Mutating a helical minibinder against a DUF3887 domain

The starting design is a 72-residue, three-helix minibinder set against a DUF3887 domain-containing protein.

Target: MKLRLCFLLLLGLSLNSCLFEDNSKQEFPKFDFNSVEKIEIKKMFDYQFKRIIDERKKLNNFTSFFTDSTNYFKNEKYKYGGKRALYHLEFYNKKDTLQLTIYPKINNTKTEIGFFGKTISNYKENGMGQKFHRFFISKKILDLIENEN

Starting binder: SIREAVERSLRLAFEMRNDPAYTPAERSRAAYLYFVFAEIDADGEIDEEDIRLFERAKRQLSRIQRAARERQ

Co-folded model of the target and the binder:
């Protein structure tokens, strides 16, 4: 009896998650890229690799990618892919931190980006219920990351 | 099982990224490791390379826990 009740509760939570999750609409994180003071770039599986961008000119060059709406493919429906992320990006401003993952290119124009719907500064909210967003963006982000000395 | 171990580490990293007992740098590292574990867990089958990557990531998470414990 207790086991079946726990199972029904878990099913209910799953159904509520599915019912309230909006997978038909891709959303880009709301973040003030113009006030970014530091960017940390890490490789997902090379734990020694870490690059910091904290010079204003380099910051503006990097963040201009994310403020340019032509780099986003919001009208394309995304199906979850199985490829692993290459890079982890952390954007710091005075208020908040945004964390993104960047994936291998899909073709000559597109790659994928992933993020959880909350920044690190909003960690008080609904723990395991965070929504992971993954959608298409311009592959130029890979060129920015890989051509930066 | 290995998948259960990966999923426990995923939850632990998520909890640590939200725990004020850790420094901001430690919480940032836990958030990074959360993404690493999530990428391992997302594949259908966990192979030997995945296990090796998992063990390396888990050691980093454990170092953070140990450092925090030593401060208390």
């Amino acid at each position: 009896m207790k086991l079946r009740l726990c199972f029904l509760l878990l099913l209910g939570l799953s159904l509520n998650s599915c019912l309230f999750e909006d997978n038909s609409k891709q959303e880009f994180p709301k973040f003030d890229f113009n006030s970014v003071e530091k960017i940390e770039i890490k490789k997902m599986f090379d734990y020694q690799f870490k690059r910091i961008i904290d010079e204003r000119k380099k910051l503006n060059n990097f963040t201009s990618f994310f403020t340019d709406s032509t780099n986003y493919f919001k009208n394309e429906k995304y199906k979850y892919g199985g490829k692993r992320a290459l890079y982890h990006l952390e954007f710091y401003n005075k208020k908040d931190t945004l964390q993104l993952t960047i994936y291998p290119k899909i073709n000559n124009t597109k790659t994928e980006i992933g993020f959880f719907g909350k920044t690190i500064s909003n960690y008080k909210e609904n723990g395991m219920g965070q929504k992971f967003h993954r959608f298409f963006i311009s592959k130029k982000i890979l060129d920015l990351i890989e051509n930066e000395n | 099982s290995i998948r259960e171990a990966v999923e426990r580490s995923l939850r632990l990293a998520f909890e640590m990224r939200n725990d004020p007992a850790y420094t901001p740098a430690e919480r940032s590292r836990a958030a990074y490791l959360y993404f690493v574990f999530a990428e391992i867990d997302a594949d259908g089958e966990i192979d030997e390379e995945d296990i090796r990557l998992f063990e390396r990531a888990k050691r980093q998470l454990s170092r953070i826990q140990r450092a925090a414990r030593e401060r208390q």

The structures are computed, and every change in binding described here is a prediction rather than a measurement. Binder helix 2 lies across the target's strands, with F35 among target H88, Q99, T101, F116 and F132. Helices 2 and 3 together cradle the target loop carrying F45 and Y47, while helix 1 meets the stretch from Y123 to Q130. This design is the first baseline.

F14E, in helix 1, leaves predicted binding about unchanged. The phenylalanine lies against target G127, M128 and Q130, whereas the glutamate only grazes Y123, so the ring seems to contribute little. The baseline stays.

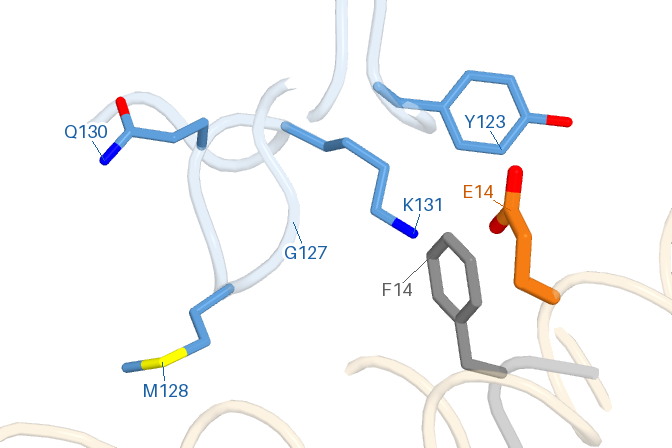
F14E with target Y123, G127, M128 and Q130; in close-ups the old side chain is gray, the new one orange and the target's residues blue. Here and below, any dashes link polar atoms that lie close in one sampled model; the discussion ignores those that don't recur across predictions.

R17K, in the same helix, gives a predicted gain. The arginine merely brushes target Q99, I120, Y123 and Q130. Lysine keeps the charge and hydrogen-bonds to Q130, probably a better return than several glancing contacts. K17 joins the baseline.

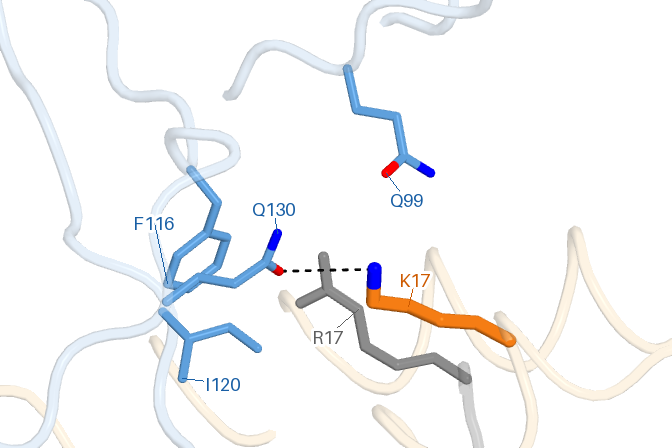
R17K with target Q99, F116, I120 and Q130.

F35R/V36I, in the middle of helix 2, is expected to help a great deal. Arginine gives up the ring's contacts with target H88 and Q99, keeps F116 and F132, adds M44, and hydrogen-bonds to T101 and Y103. That suits a site where aromatic surfaces sit beside hydroxyl groups. I36 meets target M44, F45 and Y47, as valine did, with slightly more bulk, and binder S28 gains a hydrogen bond to target K42. This variant cannot divide the credit between its mutations, and both are carried forward.

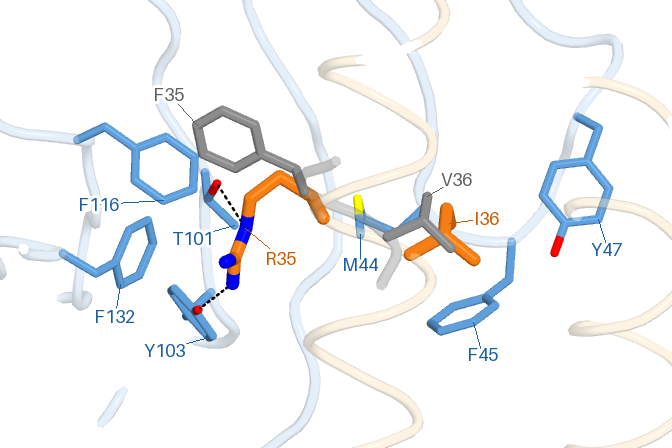
F35R/V36I with target M44, F45, Y47, T101, Y103, F116 and F132.

A38F, further along helix 2, brings a large predicted loss. The alanine has no steady contact in the baseline. Phenylalanine reaches target F116 and F132, but the binder shifts and its K17 loses the bond to Q130, suggesting that the ring only fits by displacing the rest.

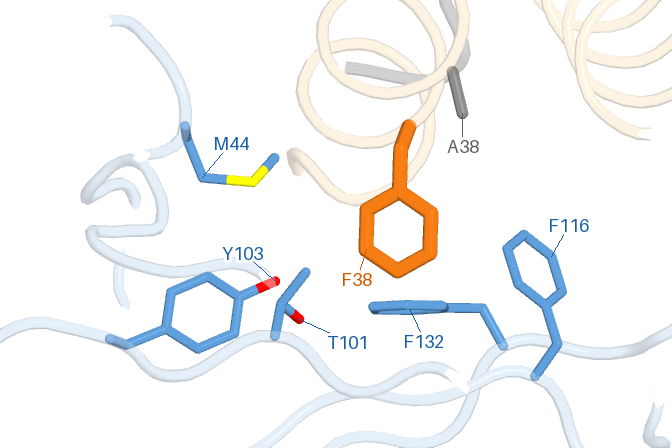
A38F with target F116 and F132.

R29Y, early in helix 2, is expected to hurt. The arginine sits near the like charge of target K42, but also hydrogen-bonds to the backbone of Y47. Tyrosine rests against K42 and loses that bond, and the bonds from binder S28 to K42, Y32 to the F45 backbone and R35 to T101 go too. Any relief of repulsion seems to be outweighed.

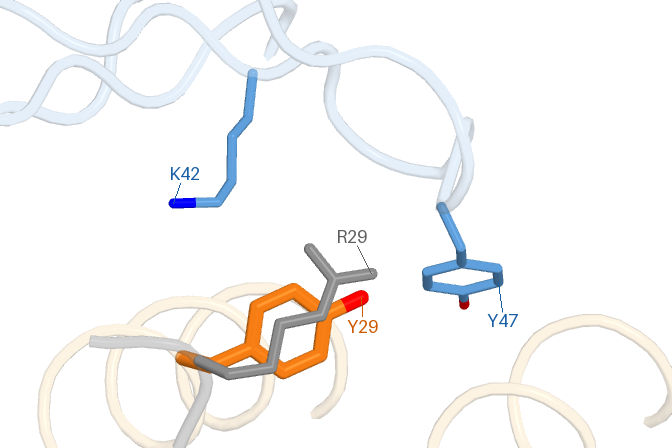
R29Y with target K42 and Y47.

L10Q/E70A, in helices 1 and 3, produces a predicted loss. Neither position holds a steady contact with the target before or after, so the contacts do not explain it.

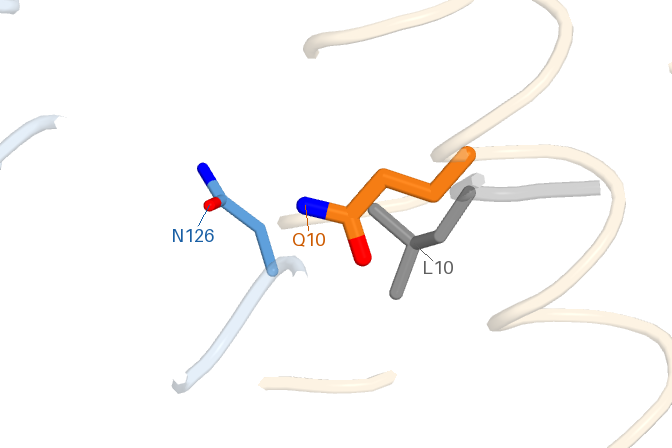
L10Q with target N126.

With R11A/A31R, predicted binding is essentially the same. Position 11, in helix 1, has no steady contact either way. In helix 2, A31 skims target H88 and Q99, while R31 forms a salt bridge with E90 and leans on Q99. The new charge pair brings no net benefit in this combination, and neither mutation is kept.

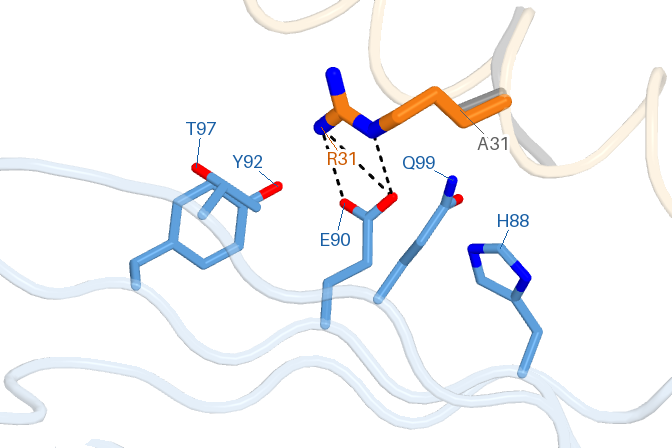
A31R with target H88, E90 and Q99.

L53N, in helix 3, comes out as a predicted loss. Both residues touch target F45 and hydrogen-bond to Y47 through their backbone, but a polar amide is probably a poorer partner than leucine for the F45 ring. Binder S28 also loses its bond to target Y92.

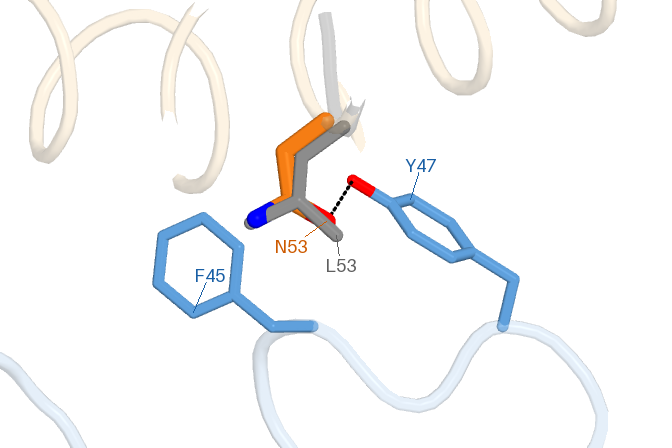
L53N with target F45 and Y47.

R29I/E39D, both in helix 2, is expected to hurt badly. The variant cannot be placed reliably on the target, so there are no new contacts to read. In the baseline, R29 bonds to the target's Y47 backbone, and E39 lies against F45 while bonding to Y103 and the A85 backbone. Isoleucine has no side-chain donor and aspartate may be too short, but either mutation could be responsible.

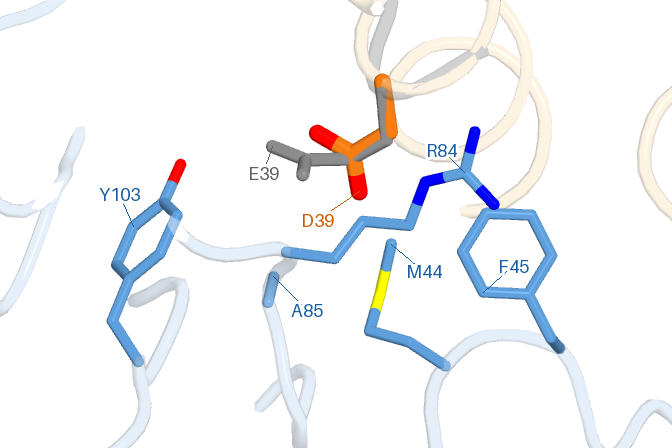
E39D, laid onto the baseline's pose, with target F45, A85 and Y103.

For R35K, in helix 2, the predicted loss is large, and the binder's placement again becomes uncertain. Lysine keeps the positive charge, so charge alone is not enough here. It likely lacks the reach and the broad, flat set of donors that let arginine bond to target T101 and Y103 while lying against F116 and F132.

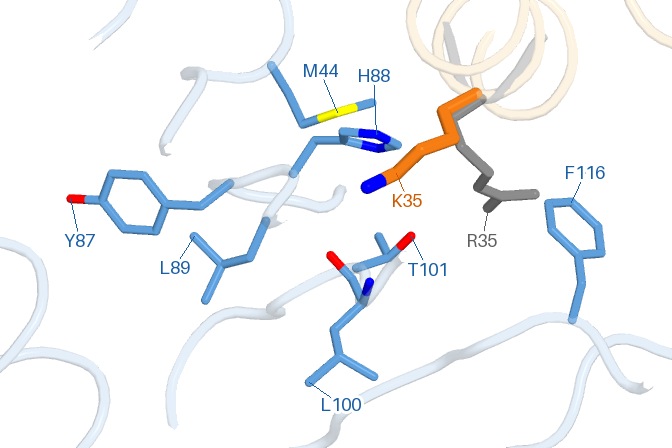
R35K, laid onto the baseline's pose, with target M44, H88, T101 and F116.

R29L is expected to hurt. Leucine makes only faint contact with target K42 and cannot replace arginine's bond to the Y47 backbone. Its helix 2 neighbor S28 loses the bond to K42 as well.

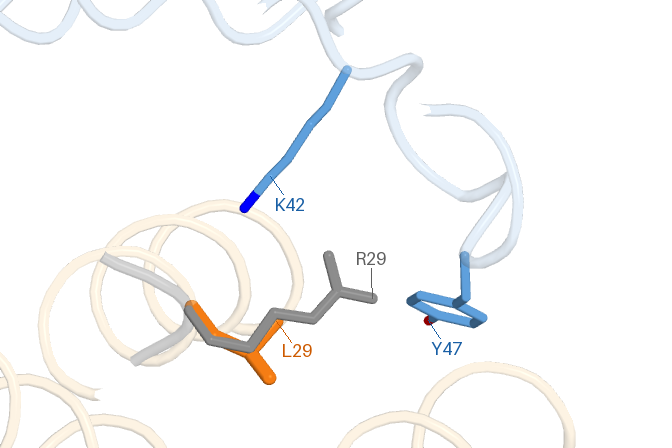
R29L with target K42 and Y47.

R29F is also a predicted loss. The ring just grazes target K42 and Y47, and the S28–K42 and R35–T101 bonds between binder and target disappear. Tyrosine, leucine and phenylalanine all remove the like charge and all forfeit the Y47 backbone bond, which suggests that the bond matters more.

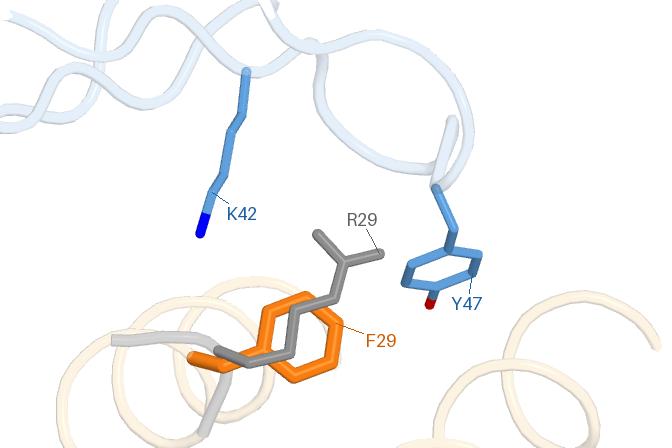
R29F with target K42 and Y47.

K17M/R35M, in helices 1 and 2, leads to a large predicted loss. M17 trades the bond to target Q130 for contact with F116 and Y123. M35 still touches T101, F116 and F132, but without arginine's hydrogen bonds. The binder shifts, its S28 switching from target K42 and Y92 to Q99. Nonpolar contact seems a poor replacement for these directional bonds, though the two mutations cannot be separated.

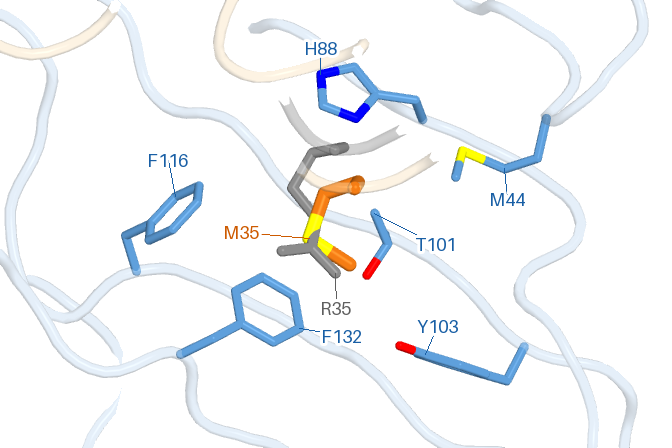
R35M with target T101, Y103, F116 and F132.

L53I/A57D, in helix 3, is expected to hurt considerably. I53 keeps contact with target F45 but loses the backbone bond to Y47. D57 touches Y47, as alanine did, and adds a hydrogen bond to it. Meanwhile binder R29 loses its bond to the Y47 backbone, and S28 its bonds to K42 and Y92, so the new bond may come at the expense of the existing fit.

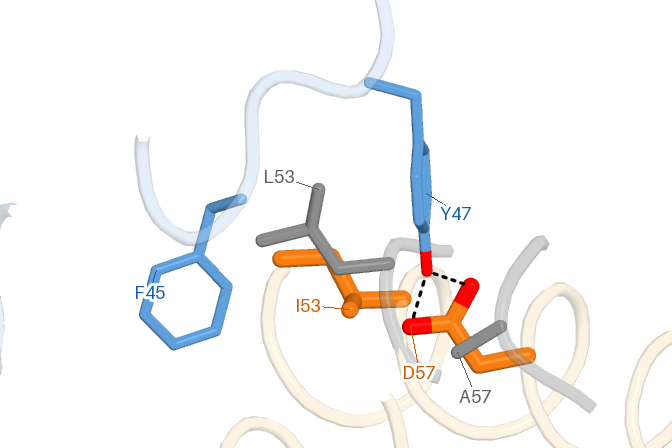
L53I/A57D with target F45 and Y47.

Q60V, later in helix 3, gives a large predicted loss. The glutamine lies against target Y47, and with valine no dependable binding position emerges. A short, branched side chain may fail to cover the ring, and it is also less comfortable in a helix.

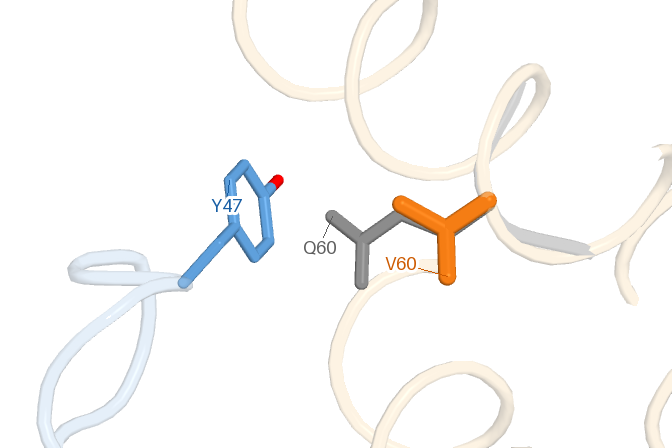
Q60V, laid onto the baseline's pose, with target Y47.

L53F/A57D carries a large predicted loss too. F53 meets target F45 without the backbone bond to Y47, and D57 again bonds to Y47 while binder R29 lets go of that residue's backbone. Binder K17 also loses Q130. The shared aspartate is a suspect, since a charge crowded against a ring can be costly, but it is never tested alone.

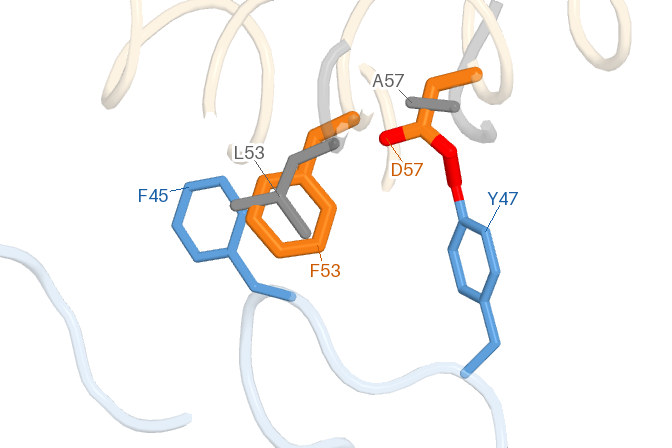
L53F/A57D with target F45 and Y47.

I36A, in helix 2, is expected to hurt severely. Isoleucine spans target M44, F45 and Y47, whereas alanine reaches only F45. Binder R35 loses its bond to T101 and L53 its backbone bond to Y47, so hydrophobic bulk here probably steadies the neighboring contacts as well.

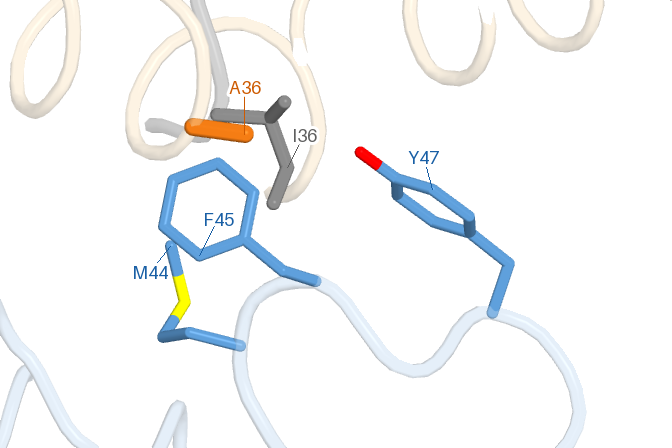
I36A with target M44, F45 and Y47.

The best design overall is R17K/F35R/V36I, a large predicted gain over the start, with a confidently modelled interface.

Final binder: SIREAVERSLRLAFEMKNDPAYTPAERSRAAYLYRIFAEIDADGEIDEEDIRLFERAKRQLSRIQRAARERQ

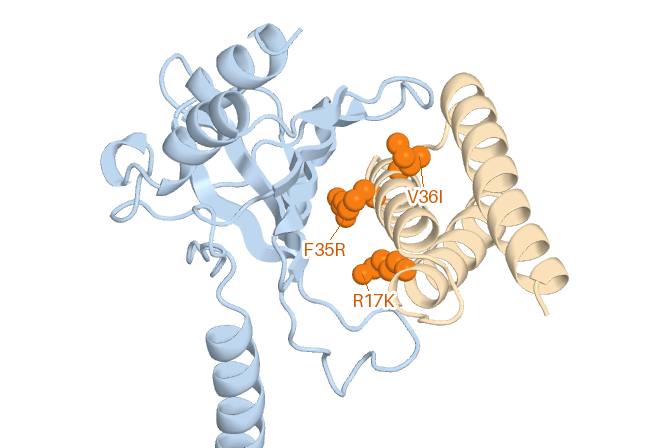
The final complex, with the target pale blue, the binder pale orange and the side chains that differ from the start as orange spheres.

The predictions favor a binder that encloses the target's M44, F45 and Y47. That takes a substantial aliphatic side chain at binder position 36, leucine at 53 and glutamine at 60, probably with alanine left at 57. Over the strands they favor arginine at 35, bonding to target T101 and Y103 beside F116 and F132. Arginine at 29 secures the Y47 backbone despite the nearby K42, and lysine at 17 reaches Q130. Binder S28, Y32 and E39 add hydrogen bonds and D50 pairs with target R84, though none of these is mutated alone.

The changes predicted to be worth avoiding are lysine at 35, a hydrophobic or aromatic residue at 29, alanine at 36, a large ring at 38, asparagine at 53 and valine at 60, with aspartate at 39 or 57 under suspicion. A new contact is no guarantee of a predicted gain, especially when it disturbs the hydrogen bonds already in place.